# Swapping residues in a nanobody against a YdhG-like protein

The target was a YdhG-like domain-containing protein from unclassified Candidatus Saccharibacteria, possibly a single domain of it.

Target sequence: MSAIDDYFQTITPDQAAELERIRALVKAAAPDVEELIEYGIPAFKYKGKYMIGFAIYKKHISLFPSSEPIEVFEDDLTNFTVSKGTIQFSLQNKIPTSLLKKIISHRIKSIDAITKGAK

Starting nanobody, numbered sequentially along the chain: QVQLVESGGGLVQPGGSLRLSCAASRSFSSFLFMGWYRQAPGKERESVASHIFGGDTYYADSVKGRFTISRDNAKNTVYLQMNSLKPEDTAVYYCTTLDDETGERSWGQGTQVTVSS

This is the structural model for those sequences.
Amino acid sequence: MSAIDDYFQTITPDQAAELERIRALVKAAAPDVEELIEYGIPAFKYKGKYMIGFAIYKKHISLFPSSEPIEVFEDDLTNFTVSKGTIQFSLQNKIPTSLLKKIISHRIKSIDAITKGAK
Amino acid sequence: QVQLVESGGGLVQPGGSLRLSCAASRSFSSFLFMGWYRQAPGKERESVASHIFGGDTYYADSVKGRFTISRDNAKNTVYLQMNSLKPEDTAVYYCTTLDDETGERSWGQGTQVTVSS
């Protein structure tokens, strides 16, 4: 049982199902991700680096993909409230699977580029 | 290279208050997360409070209602206001950040907080 499984026990079943949808997409794209709680939120590390995280709040759900994917996919995010490194969404206004895959893939490529450049 | 400088630790009686400060060598726009961890002797380092730069905050259950995280963007400084301190809060308190672009974590050198009668 991962630390993220423990987090899922603290939220509603519908909220957990949505976060599980996102977790499944992350793991499909990067099967070797480390699951953890970091800065108090569920997060994934890829090759030792923070990749993406998410959390449930009182009035919204947040995805934390860092700032660059939000800038890159700005035109696809017009139906969402965004800020530095954060996409706010809800069970009533979910991030589409195709967009989640683009964001996740972008994070993987960015981390791969940094890792390949390391000595 | 991010430099994090903590200050404000010290010796205080139970029930007292301290305010920790952490000044960062870069603008807060460089960070996705910023916060405080602590490590007591013989224990693992644990998350205390975090500021998520979308506006949300996290607090460990053991400090909720007693500790408050805040920030001053103009000074690139995050604060931890610690009220109603207990002996169990005795630890080295570390400031920590997560770089928004690289996903790398940075740590300060730590500041000792001792709560003793």

Every structure and outcome below came from computational prediction, and none was measured in an experiment.

## 1. Glutamate in place of Phe28

The starting nanobody served as the parent sequence, the best design so far against which a mutant was judged. This mutant had glutamate in place of Phe28, a CDR1 residue with no steady target contact.

Predicted affinity was lower, and the swap was dropped. Glu28 made no steady contact either, while the nanobody's Tyr37 stopped packing against target Tyr39. The phenylalanine may have supported the loop's shape, but the contacts did not settle the cause.

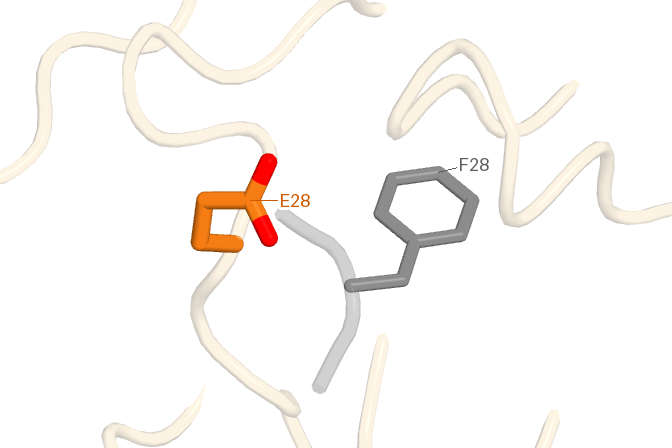
Glutamate in place of Phe28, with the old binder laid onto the new pose, the old side chain gray and the new one orange; target residues, blue in these close-ups, are too distant to be drawn here. Here and below, any dashes link polar atoms that lie close in one sampled model; the text counts only contacts that most of the models share.

## 2. Tyrosine in place of Gly103

Gly103 in CDR3 formed a backbone-to-backbone hydrogen bond with target Tyr50. Here tyrosine took its place.

The mutant was a far poorer predicted binder and was set aside. It could not be placed on the target with confidence. With the two backbones so close, there was probably too little room for an aromatic ring.

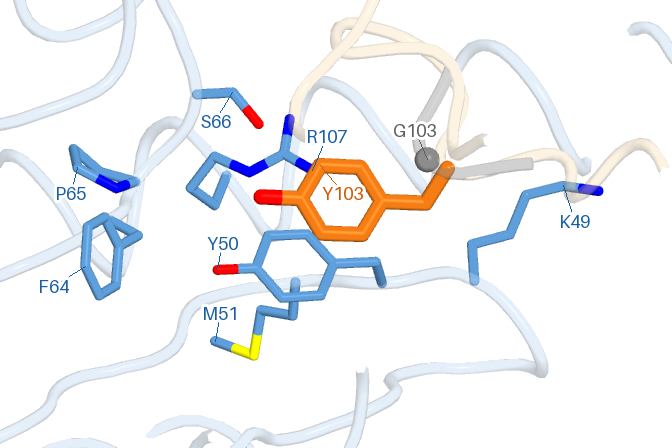
Tyrosine in place of Gly103, laid onto the earlier design's pose beside target Lys49, Tyr50, Phe64 and Arg107.

## 3. Arginine in place of Ser29 and valine in place of Asp56

These swaps came together. Ser29 in CDR1 hydrogen-bonded through its backbone to target Lys84, while Asp56 in CDR2 lay against target Tyr57 and hydrogen-bonded to His60.

The modelled interaction got much weaker, and neither swap was kept. No reliable binding arrangement emerged. Arginine may have brought positive charge near the target's lysine, and valine cannot make aspartate's side-chain hydrogen bonds, but their effects could not be separated.

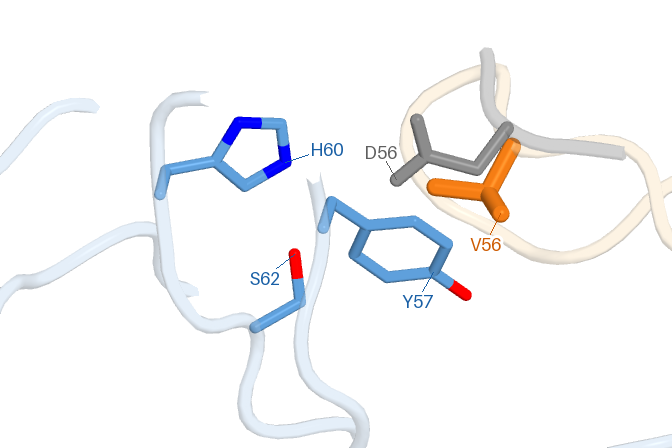
Valine in place of Asp56, laid onto the earlier design's pose near target Tyr57, His60 and Ser62.

## 4. Threonine in place of Arg105

Arg105 in CDR3, exchanged here for threonine, packed against target Glu38 and Tyr39 and formed a salt bridge with the glutamate.

Predicted affinity was much higher, and this mutant became the parent sequence. Thr105 only grazed target Glu38, Tyr39 and Lys45. Elsewhere, the nanobody's Thr102 came to rest on target Ile114, and its Asp56 lost the bond to target His60. Removing the long side chain may have let CDR3 settle more comfortably. An exposed salt bridge can be worth little, because both charges are already well solvated by water.

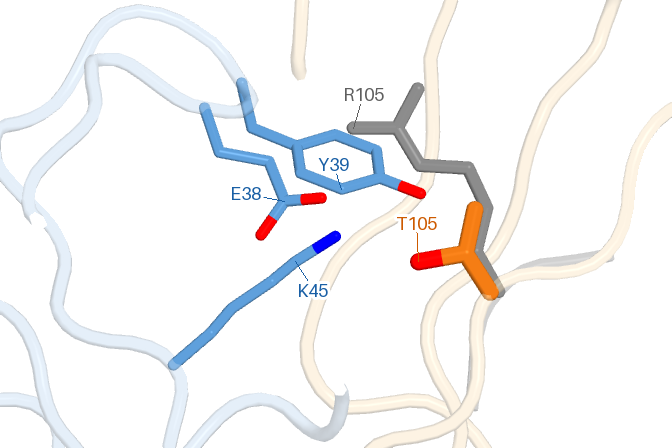
Threonine in place of Arg105, with target Glu38, Tyr39 and Lys45.

## 5. Arginine in place of Leu98

The next mutant carried arginine in place of Leu98, a CDR3 residue nestled against target Tyr39 and Tyr50.

This swap was expected to reduce affinity sharply and was discarded. Arg98 still touched both tyrosines, adding a salt bridge to target Glu38 and a backbone hydrogen bond to Tyr39. However, the nanobody's Leu32 and Phe33 lost their packing on target Tyr50, and its Thr102 left target Ile114. A long, charged side chain probably disturbed a nonpolar cluster that leucine fitted well.

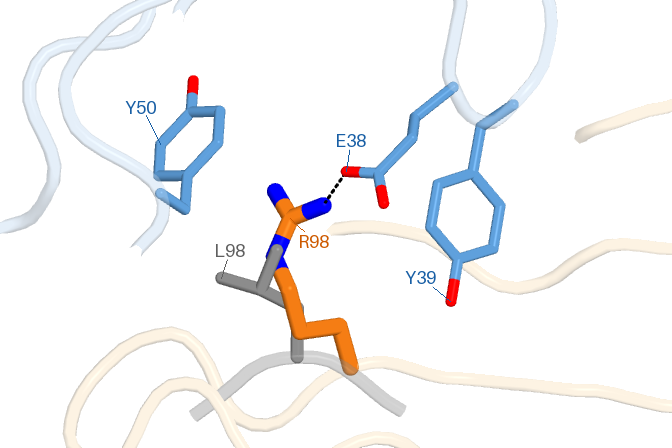
Arginine in place of Leu98, with target Glu38, Tyr39 and Tyr50.

## 6. Phenylalanine in place of Asp100

Asp100 in CDR3 packed against target Ser67, hydrogen-bonded to its backbone and side chain, and formed a salt bridge with target Lys84. It was swapped for phenylalanine.

The result was a much poorer predicted binder with no dependable placement on the target, so the parent sequence stayed. A bulky nonpolar ring presumably could not satisfy the polar groups that had met the carboxylate.

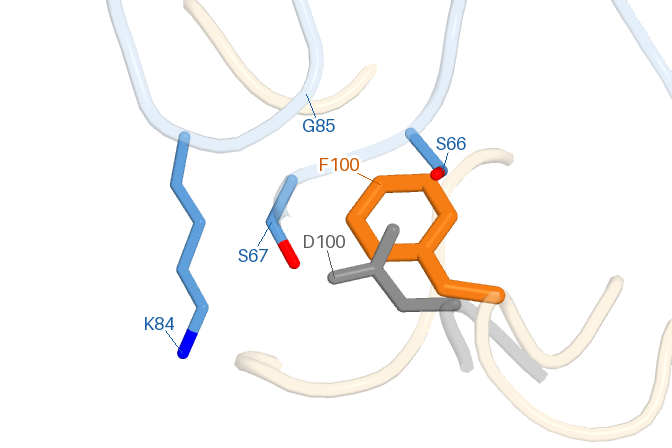
Phenylalanine in place of Asp100, with target Ser66, Ser67, Lys84 and Gly85.

## 7. Proline in place of Met34

Met34, at the end of CDR1, only brushed target Tyr39. This mutant had proline there.

The modelled interaction got far weaker, and methionine was retained. Pro34 had no steady target contact. The nanobody's Ser50 and Thr96 lost their hydrogen bonds to target Tyr39, although its Thr105 gained one. Proline lacks an amide hydrogen and restricts the backbone, so it probably distorted the strand supporting the residues around that tyrosine.

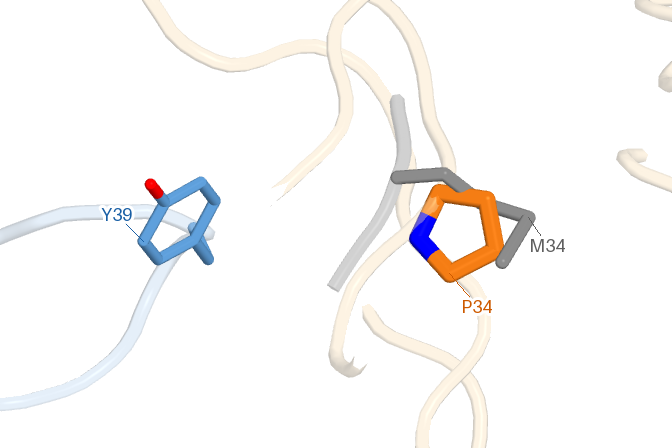
Proline in place of Met34, with target Tyr39.

## 8. Serine in place of Asp100

Serine was tried next in place of Asp100, the CDR3 partner of target Ser67 and Lys84.

Predicted affinity was far lower, and the swap was not carried forward. Ser100 lay against target Tyr50 and Ser66 and made a backbone hydrogen bond to Arg107. The links to Ser67 and Lys84 were gone, as was the packing of the nanobody's Thr102 on target Ile114. Since both a large nonpolar residue and a small polar one fared badly, the site seemed to need the carboxylate's charge and hydrogen-bonding geometry.

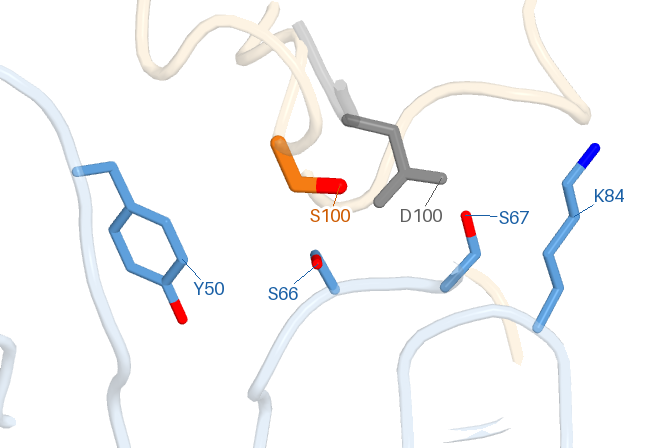
Serine in place of Asp100, with target Tyr50, Ser66, Ser67 and Lys84.

## 9. Arginine in place of Gly103

This mutant had arginine in place of Gly103, whose backbone paired with that of target Tyr50.

It was a poorer predicted binder, and glycine remained. Arg103 packed on target Lys49 and Ile114, formed a salt bridge with Glu68 and hydrogen-bonded to Ser110. It also lost the backbone pairing and sat near the like charge of target Arg107, while the nanobody's Thr102 came off Ile114. As with tyrosine, bulk was the likely problem, here perhaps compounded by repulsion.

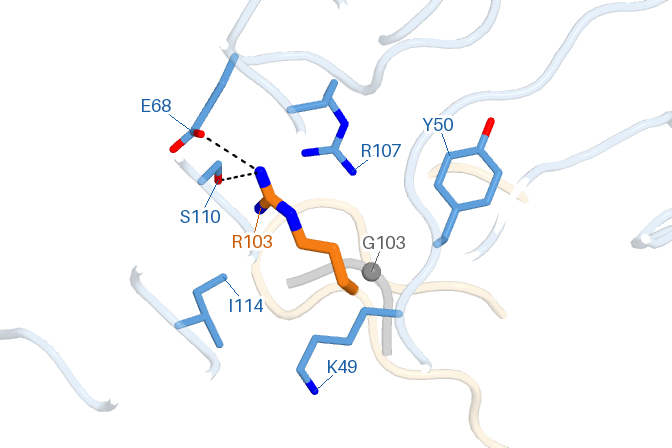
Arginine in place of Gly103, with target Lys49, Tyr50, Glu68, Arg107, Ser110 and Ile114.

## 10. Methionine in place of Phe33 and isoleucine in place of Tyr58

Two aromatic residues were swapped at once. Phe33 in CDR1 touched target Tyr39, Ile41, Tyr50 and Phe64, and Tyr58 in CDR2 rested on target Tyr39 and Gly40.

Together the swaps were expected to enhance affinity, and both entered the parent sequence. Met33 kept the phenylalanine's partners, whereas Ile58 packed on target Gly40 and Ile41. The nanobody's Ser47 gained a hydrogen bond to the backbone of target Gly40, and its Asp56 hydrogen-bonded to target Tyr57 and packed on Phe64. Slimmer nonpolar side chains may have allowed a closer fit, though neither swap could be credited alone.

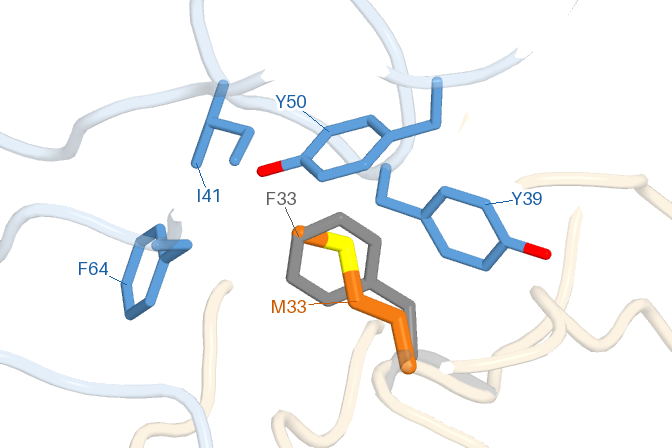
Methionine in place of Phe33, with target Tyr39, Ile41, Tyr50 and Phe64.

## 11. Serine in place of Gly103

Gly103, still bonded to the backbone of target Tyr50, was now exchanged for serine.

Predicted affinity was about the same, so the parent sequence stood. Ser103 packed on target Lys49 and Tyr50 and hydrogen-bonded to the Tyr50 backbone and to Arg107. Meanwhile, the nanobody's Thr102 and Glu104 lost their packing on target Ile114 and Lys49, respectively. A small side chain apparently fitted, with gains and losses roughly cancelling.

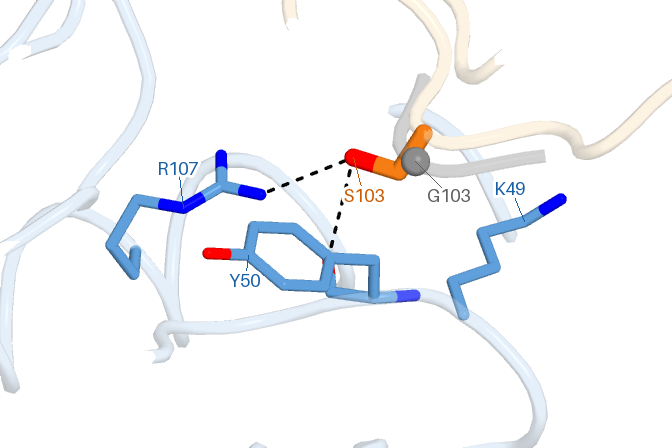
Serine in place of Gly103, with target Lys49, Tyr50 and Arg107.

## 12. Phenylalanine in place of Ile52

Ile52 in CDR2 leaned on target Phe64. This mutant had phenylalanine in its place.

The modelled interaction got stronger, making this the new parent sequence. Phe52 reached target Ile41 as well as Phe64, while the nanobody's Met33 withdrew from both and from target Tyr50. The nanobody's Asp100 regained a salt bridge to target Lys84 that had lapsed, and its Thr105 hydrogen-bonded to target Tyr39. The ring probably covered the hydrophobic patch better, taking over part of the methionine's role.

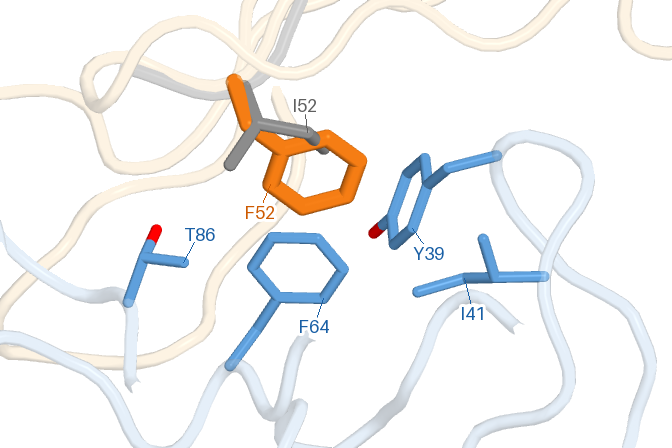
Phenylalanine in place of Ile52, with target Tyr39, Ile41, Phe64 and Thr86.

## 13. Valine in place of Leu32

Leu32 in CDR1 spanned target Tyr50, Ser66 and Gly85. It was shortened to valine.

The swap was expected to reduce affinity and was left behind. Val32 kept only the contact with Ser66, although the nanobody's Ser29 now packed on target Lys84. Valine is also hydrophobic, so the loss most likely reflected its shorter reach.

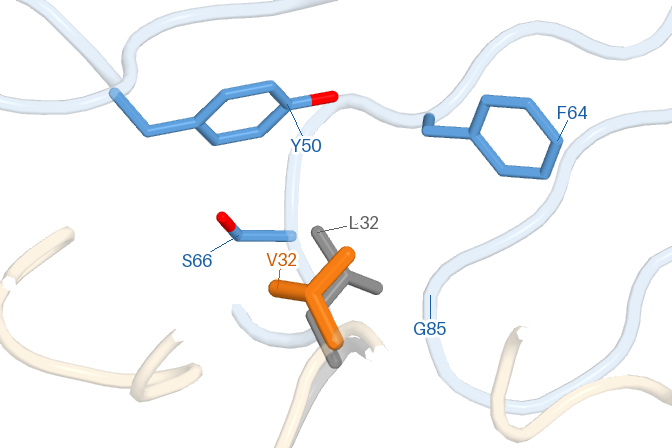
Valine in place of Leu32, with target Tyr50, Phe64, Ser66 and Gly85.

## 14. Alanine in place of Phe53

Phe53 in CDR2 lay against target Lys84 and was trimmed here to alanine.

The modelled interaction was essentially unchanged, and phenylalanine stayed. Ala53 still touched the lysine, and the nanobody's Gly54 gained a backbone-to-backbone hydrogen bond with it. Either the ring contributed little or the new bond made up for its removal.

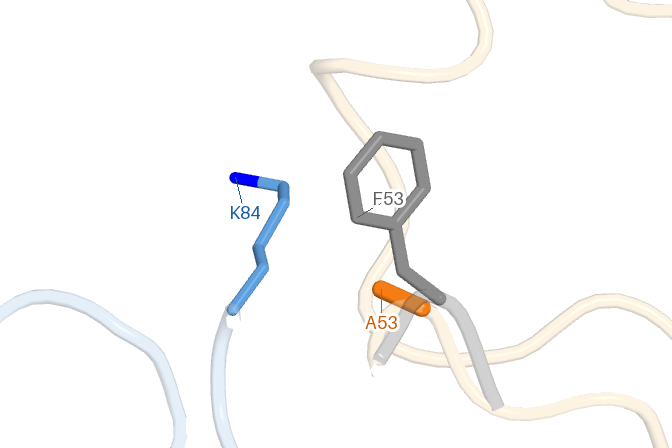
Alanine in place of Phe53, with target Lys84.

## 15. Serine in place of Gly103

Serine again took the place of Gly103, the backbone partner of target Tyr50, this time in a parent sequence carrying Phe52.

The mutant was neither a better nor a poorer predicted binder, and it was not adopted. Ser103 made the same contacts as before with target Lys49, Tyr50 and Arg107, and the nanobody's Thr102 and Glu104 again lost packing. The repeat suggested that this position accepted a small residue without benefiting from it.

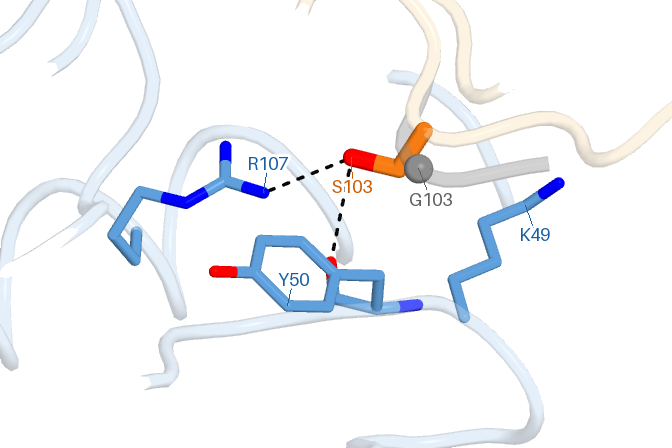
Serine in place of Gly103 in the Phe52 background, with target Lys49, Tyr50 and Arg107.

## 16. Tyrosine in place of Met33 and threonine in place of Phe52

These swaps were made together. Met33 in CDR1 by now packed only on target Tyr39, while Phe52 in CDR2 covered target Ile41 and Phe64.

Predicted affinity was much lower, and the parent sequence was kept. Tyr33 touched target Tyr39, Ile41, Tyr50 and Phe64 and hydrogen-bonded to Tyr50, whereas Thr52 reached only Phe64. The nanobody's Thr96 and Thr97 gained bonds to target Tyr39, but its Thr105 lost one and its Thr102 left target Ile114. Hydroxyl groups in a largely nonpolar patch, or the missing ring at position 52, may have been costly; the pairing left the cause unresolved.

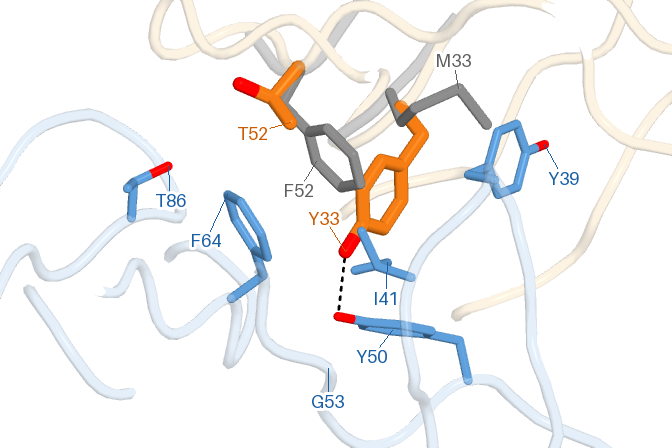
Tyrosine in place of Met33 and threonine in place of Phe52, with target Tyr39, Ile41, Tyr50, Gly53, Phe64 and Thr86.

## The final design and what the target favored

The best design overall was mutant 12, which carried methionine in place of Phe33, phenylalanine in place of Ile52, isoleucine in place of Tyr58 and threonine in place of Arg105. It was a far better predicted binder than the starting nanobody, and its interface was modelled with confidence.

Final sequence: QVQLVESGGGLVQPGGSLRLSCAASRSFSSFLMMGWYRQAPGKERESVASHFFGGDTIYADSVKGRFTISRDNAKNTVYLQMNSLKPEDTAVYYCTTLDDETGETSWGQGTQVTVSS

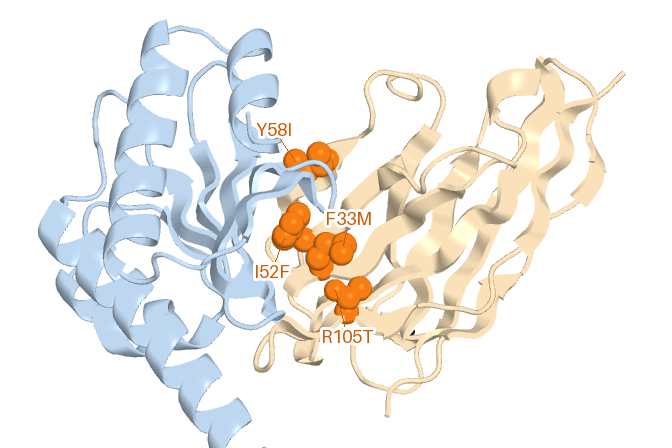
The whole final complex, with the target pale blue, the nanobody pale orange and the side chains that differ from the start shown as orange spheres.

The predictions favored nonpolar cover for the target's Tyr39, Ile41, Tyr50 and Phe64. On the nanobody, this meant leucine at positions 32 and 98, phenylalanine at 52, and methionine at 33 together with isoleucine at 58. Hydrogen bonds from the nanobody's Tyr37, Ser47, Ser50 and Thr105 held the target's Tyr39–Gly40 loop, although the first three were never varied.

In CDR3, the predictions favored aspartate at 100 facing target Ser67 and Lys84, glycine or serine at 103 against the backbone of target Tyr50, and threonine over arginine at 105. Elsewhere in the nanobody, position 53 tolerated alanine as well as phenylalanine.

The predictions argued against bulk at nanobody position 103, a shorter side chain at 32, proline at 34, glutamate at 28 and arginine at 98. They also disfavored Arg29 with Val56 and Tyr33 with Thr52, each tested only as a pair. New salt bridges did not raise predicted affinity where they came at the expense of close packing or backbone hydrogen bonds.